Interviewer: The target is a DUF192 domain-containing protein from Clostridia: MRVLNCKNNQVLVTNLRIANTFFKRLKGLMGEKSLTEGEGLLIIPCNFIHTFFMRFPIGAVFLDNKDYVVKTMEIKPFRISSVVYKAIKVLELPGGVIRKGLVQEGDRLIFIED

The starting design is a 63-residue minibinder: MEFSFDEAEWTDEERAGEAEFIEIGLEVLRERFPGKSEEEYRAYVKRVANMLLELAELAEKQQ

A model of the two together, with the target as the first chain:
Amino acid sequence: MRVLNCKNNQVLVTNLRIANTFFKRLKGLMGEKSLTEGEGLLIIPCNFIHTFFMRFPIGAVFLDNKDYVVKTMEIKPFRISSVVYKAIKVLELPGGVIRKGLVQEGDRLIFIED
Amino acid sequence: MEFSFDEAEWTDEERAGEAEFIEIGLEVLRERFPGKSEEEYRAYVKRVANMLLELAELAEKQQ
Repeated sequence: MRVLNCKNNQVLVTNLRIANTFFKRLKGLMGEKSLTEGEGLLIIPCNFIHTFFMRFPIGAVFLDNKDYVVKTMEIKPFRISSVVYKAIKVLELPGGVIRKGLVQEGDRLIFIED
Repeated sequence: MEFSFDEAEWTDEERAGEAEFIEIGLEVLRERFPGKSEEEYRAYVKRVANMLLELAELAEKQQ
């Protein structure tokens, strides 16, 4: 599954993983060595995240039910986000993607099977 | 769902998920914060797990 930003059809993710069970959502990327370019984790349902027991920073993208970006943040390990009440899912990206301006609030994302 | 580390109330899948969370937490803590006892690492992991469960339940009720 791939993820594109409708803005300029930018590819954000080429290899999307999905955490849609309680423990997969709780675990997230805990214990993993890295998250590299083209990788991403979609956590659903989700309106806040944590980075406890992570080894690397990430970019978090909070999405509403129409896949509009309602909040973005770069977040270090051993942190917890505020609750983002409009969000129903969170896309976790490699650290720096948000800082580079590849995705921002108001953008709309597209999730493509295959 | 309440996460109490009480195995008597858990399915096999829930116990496996709990064990994985704990094992990962301990592994990362030993690596990043060396020099603590195993009891200290386990206490920290348990405290984080319980906090996250409480926050998740609260966030769910507000949606």

What is the site like?

Designer: It is largely hydrophobic. The binder lays two helices across target Phe22, Phe23, Leu26, Met30, Phe48, Phe52, Phe53 and Phe78, with the target's positively charged Lys27 and Arg55 alongside. Every structure and outcome here is computed rather than measured.

Interviewer: Call the best design so far the reference. Binder Leu26 has no lasting target contact. Is the L26A variant predicted to bind more tightly or more loosely?

Designer: More loosely. Alanine makes no lasting contact either. Some contacts form elsewhere, but binder Phe33 leaves target Phe78 and binder Leu55 leaves target Ile80. The leucine may support the binder's own fold.

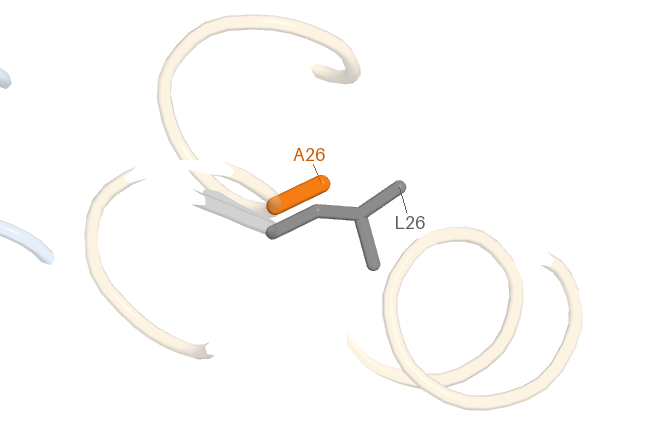
L26A, with the old side chain gray and the new one orange; target residues, otherwise blue, are too distant to appear. These views use one predicted model apiece and draw its polar contacts as dashes; a bond that most other predictions lack is treated as absent in the text.

Interviewer: Binder Glu14 touches target Phe23, binder Leu52 touches target Leu26 and His50, and binder Leu53 touches target Phe22. Can a variant with E14Q, L52T and L53F out-bind the reference?

Designer: No, it is predicted to fall short. Glutamine keeps target Phe23, threonine keeps only target His50, and phenylalanine reaches target Phe22, Phe23 and Leu26. A small polar threonine may suit this greasy patch poorly, but no change is isolated.

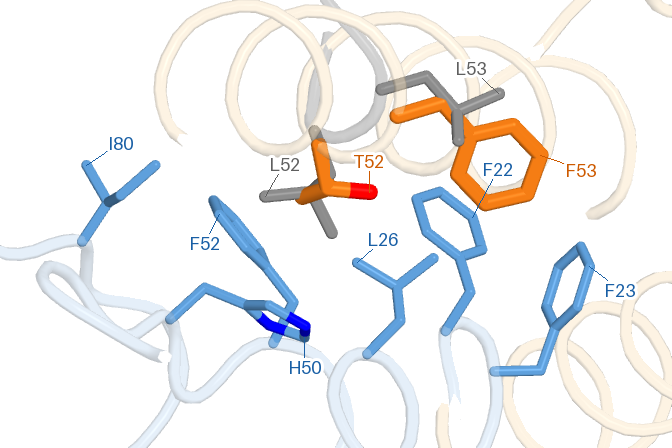
L52T and L53F, with target Phe22, Phe23, Leu26 and His50.

Interviewer: Binder Gly25 grazes target Phe53. What does G25S do to binding strength?

Designer: Predicted strength is about the same, so the reference stays. Serine rests against that ring, but probably buries too little surface to matter.

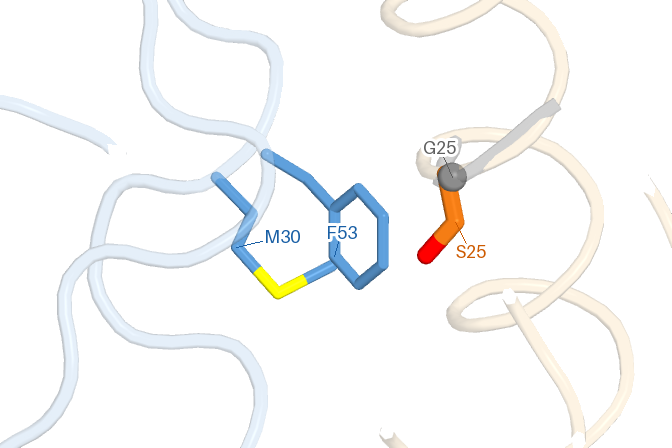
G25S, with target Met30 and Phe53.

Interviewer: Binder Ala49 has no regular partner, while binder Leu55 meets target Phe48 and Ile80, and binder Gln62 meets target Tyr85. Do A49L, L55V and Q62L together tighten or loosen the modelled complex?

Designer: They tighten it, and this becomes the reference. Binder Leu49 brushes target Phe23 and Leu26, while binder Val55 and Leu62 keep their predecessors' partners. Added hydrophobic surface may help, though the credit belongs to the group.

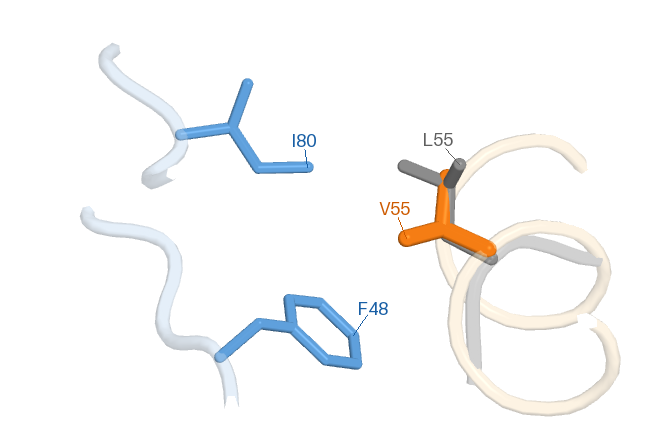
L55V, with target Phe48 and Ile80.

Interviewer: Binder Val45 sits against target Phe53. Is the V45A variant a stronger binder than the new reference?

Designer: Yes, it is predicted to be stronger, and the change carries forward. Alanine only skims that ring. Binder Phe3 gains target Phe23, and binder Phe5 and Ala56 gain target Phe22, although binder Leu29 loses target Phe78 and binder Leu62 loses target Tyr85. Less bulk may let the binder settle differently, and alanine also favors helices.

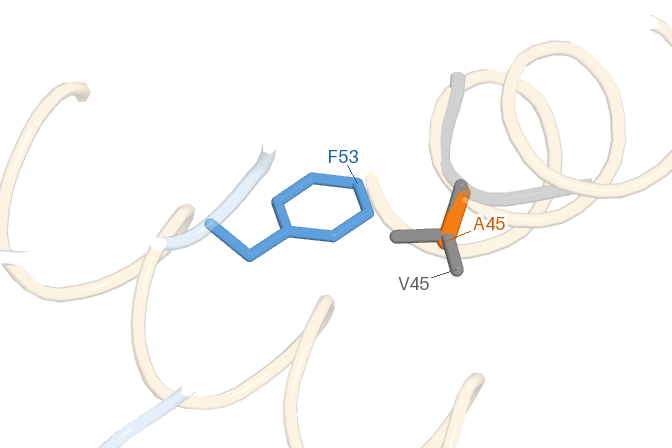
V45A, with target Phe53.

Interviewer: Binder Glu23 makes no consistent target contact. Your call on E23A: keep, cut or indifferent?

Designer: Indifferent; predicted binding is flat, so glutamate stays. Alanine also lies clear of the target, which probably explains the tie.

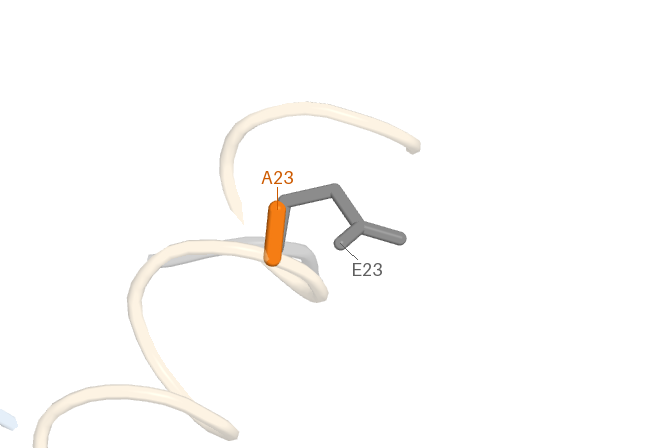
E23A, with no target residue near enough to draw.

Interviewer: Binder Asp12 is also off the interface. Is the D12P variant tighter or looser than the reference?

Designer: Looser, in the prediction. Proline finds no partner, binder Phe3 loses target Phe23, and binder Phe5 and Ala56 lose target Phe22. Aspartate may stabilize the start of the first helix, or proline may redirect the preceding loop.

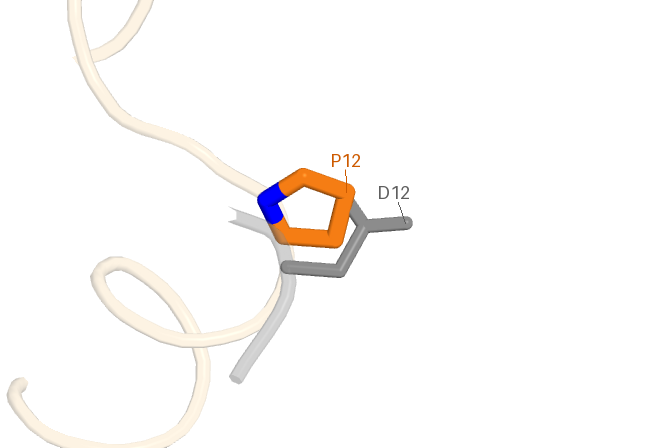
D12P, with no target residue near enough to draw.

Interviewer: Binder Glu14 touches target Phe23, binder Phe21 spans target Leu26, Met30 and Phe53, and binder Ala56 meets target Phe22 and Phe48. Can E14Y, F21S and A56L together beat the reference?

Designer: No, predicted binding falls far short. Tyrosine keeps target Phe23 and leucine adds target Leu26, but serine hardly reaches the old ring's partners. Binder Phe3 and Phe5 also disengage. Removing the ring plausibly leaves a hollow, though the other changes may contribute.

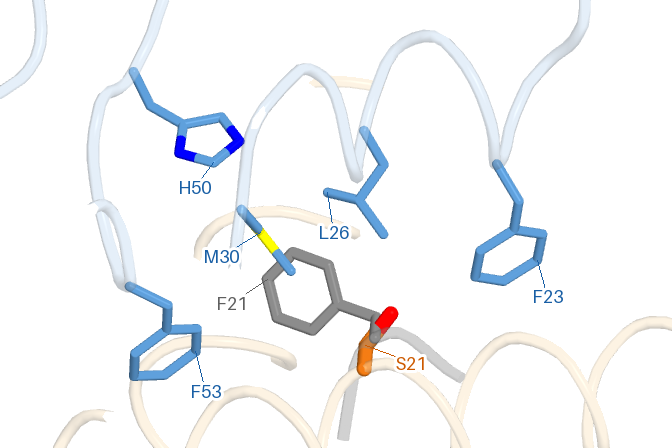
F21S, with target Phe23, Leu26, Met30 and Phe53.

Interviewer: Binder Glu20 lies along target Lys27 and forms a salt bridge with it. How does E20W affect binding strength?

Designer: Predicted strength drops sharply. Tryptophan still touches the lysine but cannot pair with its charge, and some packing on target Phe22 and Phe23 disappears. Bulk seems a poor substitute for the salt bridge.

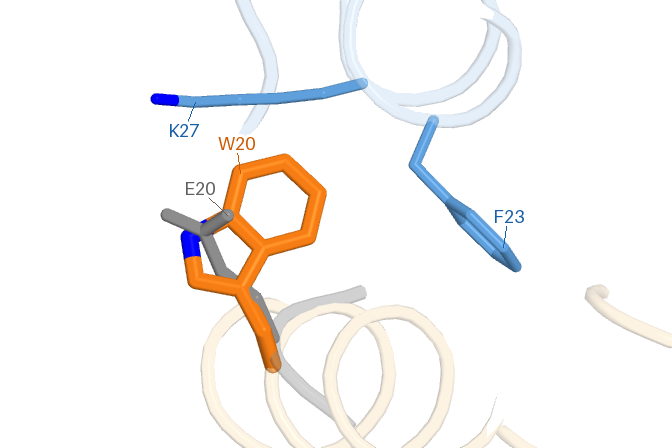
E20W, with target Phe23 and Lys27.

Interviewer: E20K replaces that same partner of target Lys27. Does it tighten or loosen the modelled complex?

Designer: It loosens it greatly. The new lysine lies against target Phe23 instead, and binder Phe3, Trp10 and Glu14 lose that ring. Charge repulsion may contribute, but the missing salt bridge is the likely cause common to both replacements.

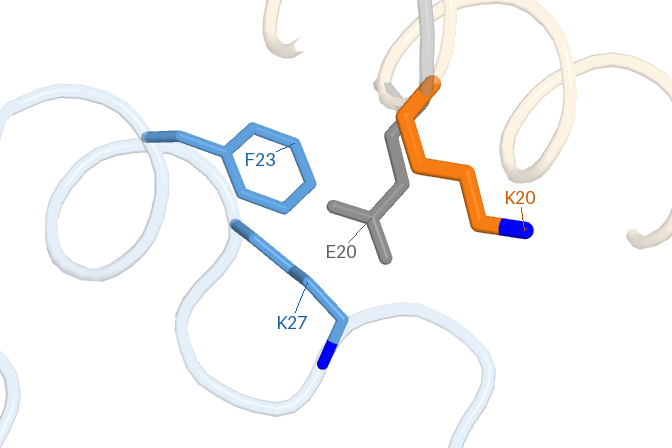
E20K, with target Phe23 and Lys27.

Interviewer: Binder Ala59 touches target Phe48 and Val83, and its backbone hydrogen-bonds to target Asn47. Is the A59I variant stronger than the reference?

Designer: No, it is predicted to be equivalent, so alanine stays. Isoleucine keeps the hydrophobic partners, but the hydrogen bond and some neighboring packing go. Its extra surface may merely offset those losses.

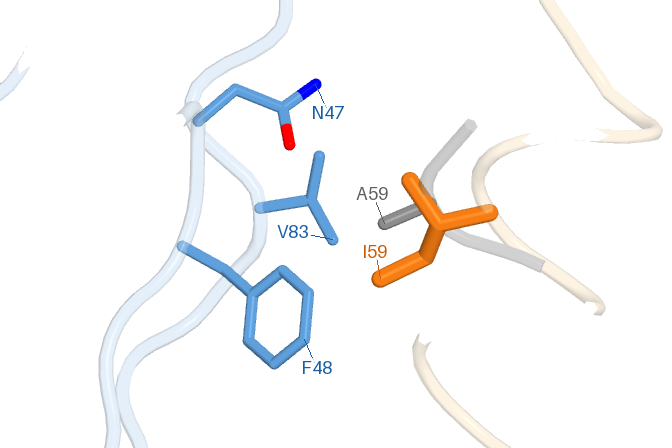
A59I, with target Asn47, Phe48 and Val83.

Interviewer: Binder Ala56 nestles against target Phe22 and Phe48. Is A56R one to keep, one to cut, or neither?

Designer: Cut; predicted binding worsens. Arginine retains both rings but comes close to target Arg25, while binder Phe3 loses target Phe23 and binder Phe5 loses target Phe22. The like charges probably repel, and crowding would also fit the variant containing A56L.

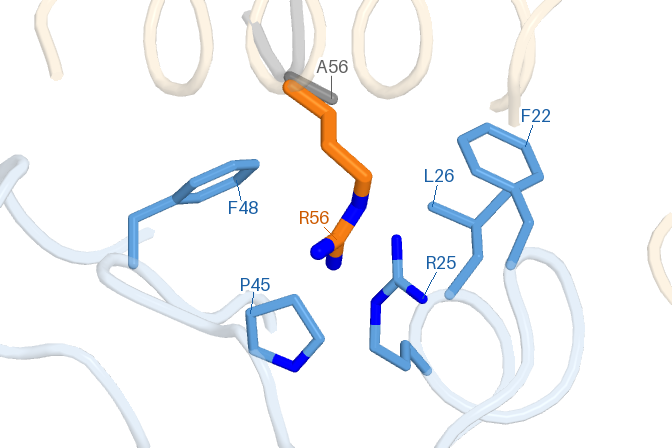
A56R, with target Phe22, Arg25 and Phe48.

Interviewer: Binder Glu18 leans on target Phe23. Does the E18A variant bind more tightly or more loosely?

Designer: More loosely, by prediction. Alanine still touches the ring, but binder Phe3 and Trp10 lose it, and binder Phe5 leaves target Phe22. Glutamate may help position the binder's N-terminal loop.

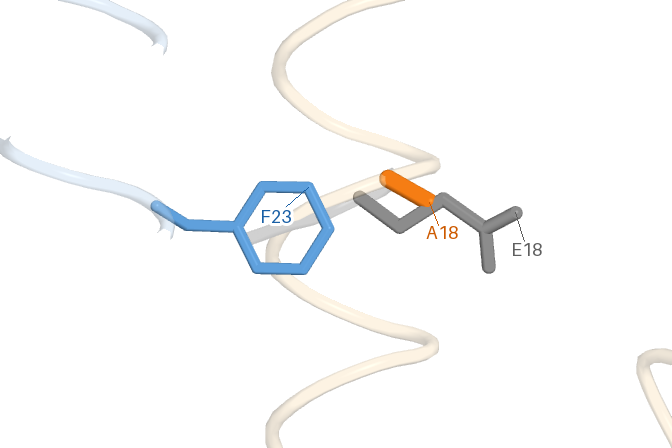
E18A, with target Phe23.

Interviewer: Binder Glu27 forms a salt bridge with target Arg55. Can the E27H variant out-bind the reference?

Designer: No, the prediction is a tie, and glutamate stays. Histidine holds no lasting contact. This bridge may be dispensable because binder Glu31 also pairs with that arginine.

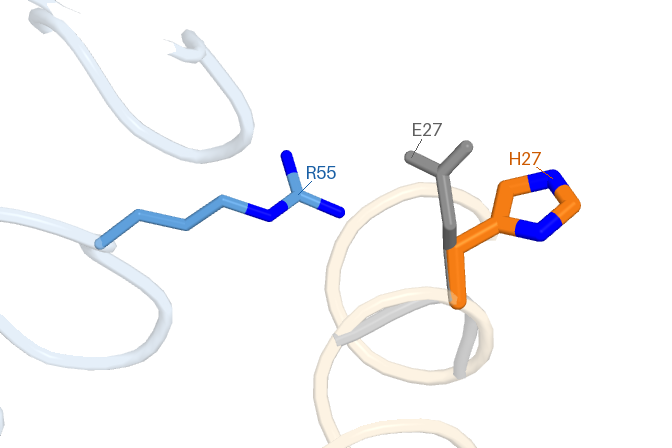
E27H, with target Arg55.

Interviewer: Back to binder Phe21, which covers target Leu26, Met30 and Phe53. Does F21M alone make a stronger binder?

Designer: No, it is predicted to be far weaker. Methionine touches target Phe23, Leu26, Lys27 and Met30 but misses target Phe53, and binder Phe3 and Glu18 lose target Phe23. Together with the serine variant, this suggests the position needs a broad, rigid ring.

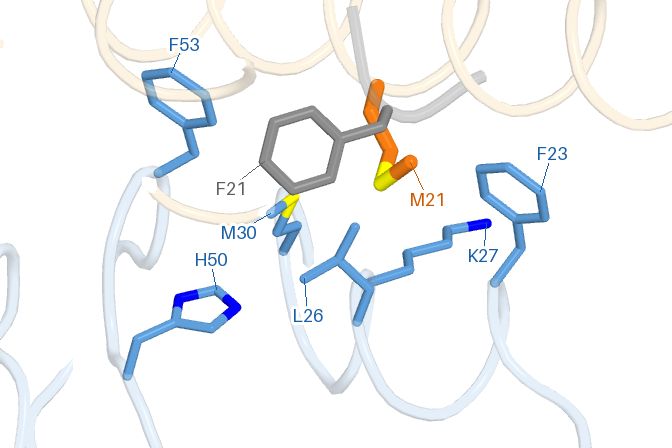
F21M, with target Phe23, Leu26, Lys27, Met30 and Phe53.

Interviewer: Binder Phe3, in the N-terminal loop, rests on target Phe22 and Phe23. What is your call on F3Q?

Designer: Cut; predicted binding worsens. Glutamine holds neither ring, binder Phe5 and Ala56 lose target Phe22, and binder Trp10 loses target Phe23. The phenylalanine probably anchors the loop in a way a polar amide cannot.

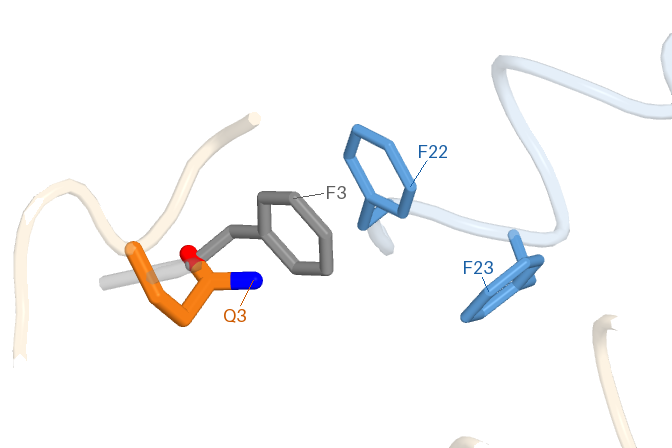
F3Q, with target Phe22 and Phe23.

Interviewer: Which design is best overall?

Designer: The one carrying V45A, A49L, L55V and Q62L. It is predicted to bind far better than the start, and its interface is modelled with confidence. Its sequence is: MEFSFDEAEWTDEERAGEAEFIEIGLEVLRERFPGKSEEEYRAYAKRVLNMLLEVAELAEKLQ

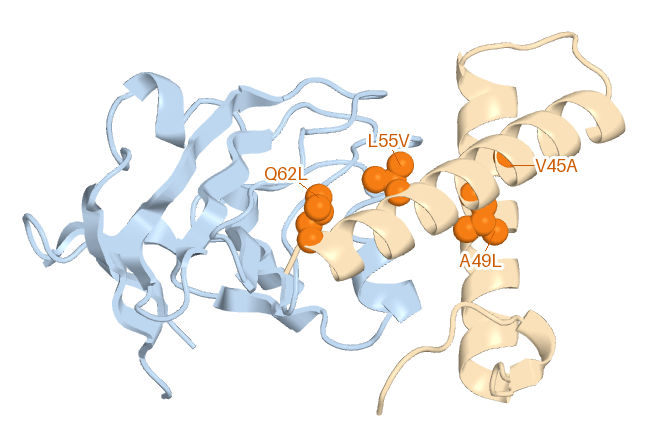
The final complex, with the target pale blue, the binder pale orange, and the V45A, A49L, L55V and Q62L side chains as orange spheres.

Interviewer: So what does this target want from a binder?

Designer: Above all, the predictions favor phenylalanine at binder position 21, covering target Leu26, Met30 and Phe53, and glutamate at binder position 20, paired with target Lys27. They also favor an aromatic cluster of binder Phe3, Phe5 and Trp10 around target Phe22 and Phe23.

On the binder's second helix, they favor small alanines at 45, near target Phe53, and at 56, against target Phe22 and Phe48. Hydrophobic binder Leu49, Val55 and Leu62 are supported as a set. Binder positions 23, 25, 27 and 59 each tolerate the one change tried.

Avoid removing the ring at binder position 3 or 21, losing the negative charge at binder position 20, or putting a bulky positive residue near target Arg25. Preserve binder Asp12, Glu18 and Leu26 too, since residues with little or no target contact may still hold the interface in shape.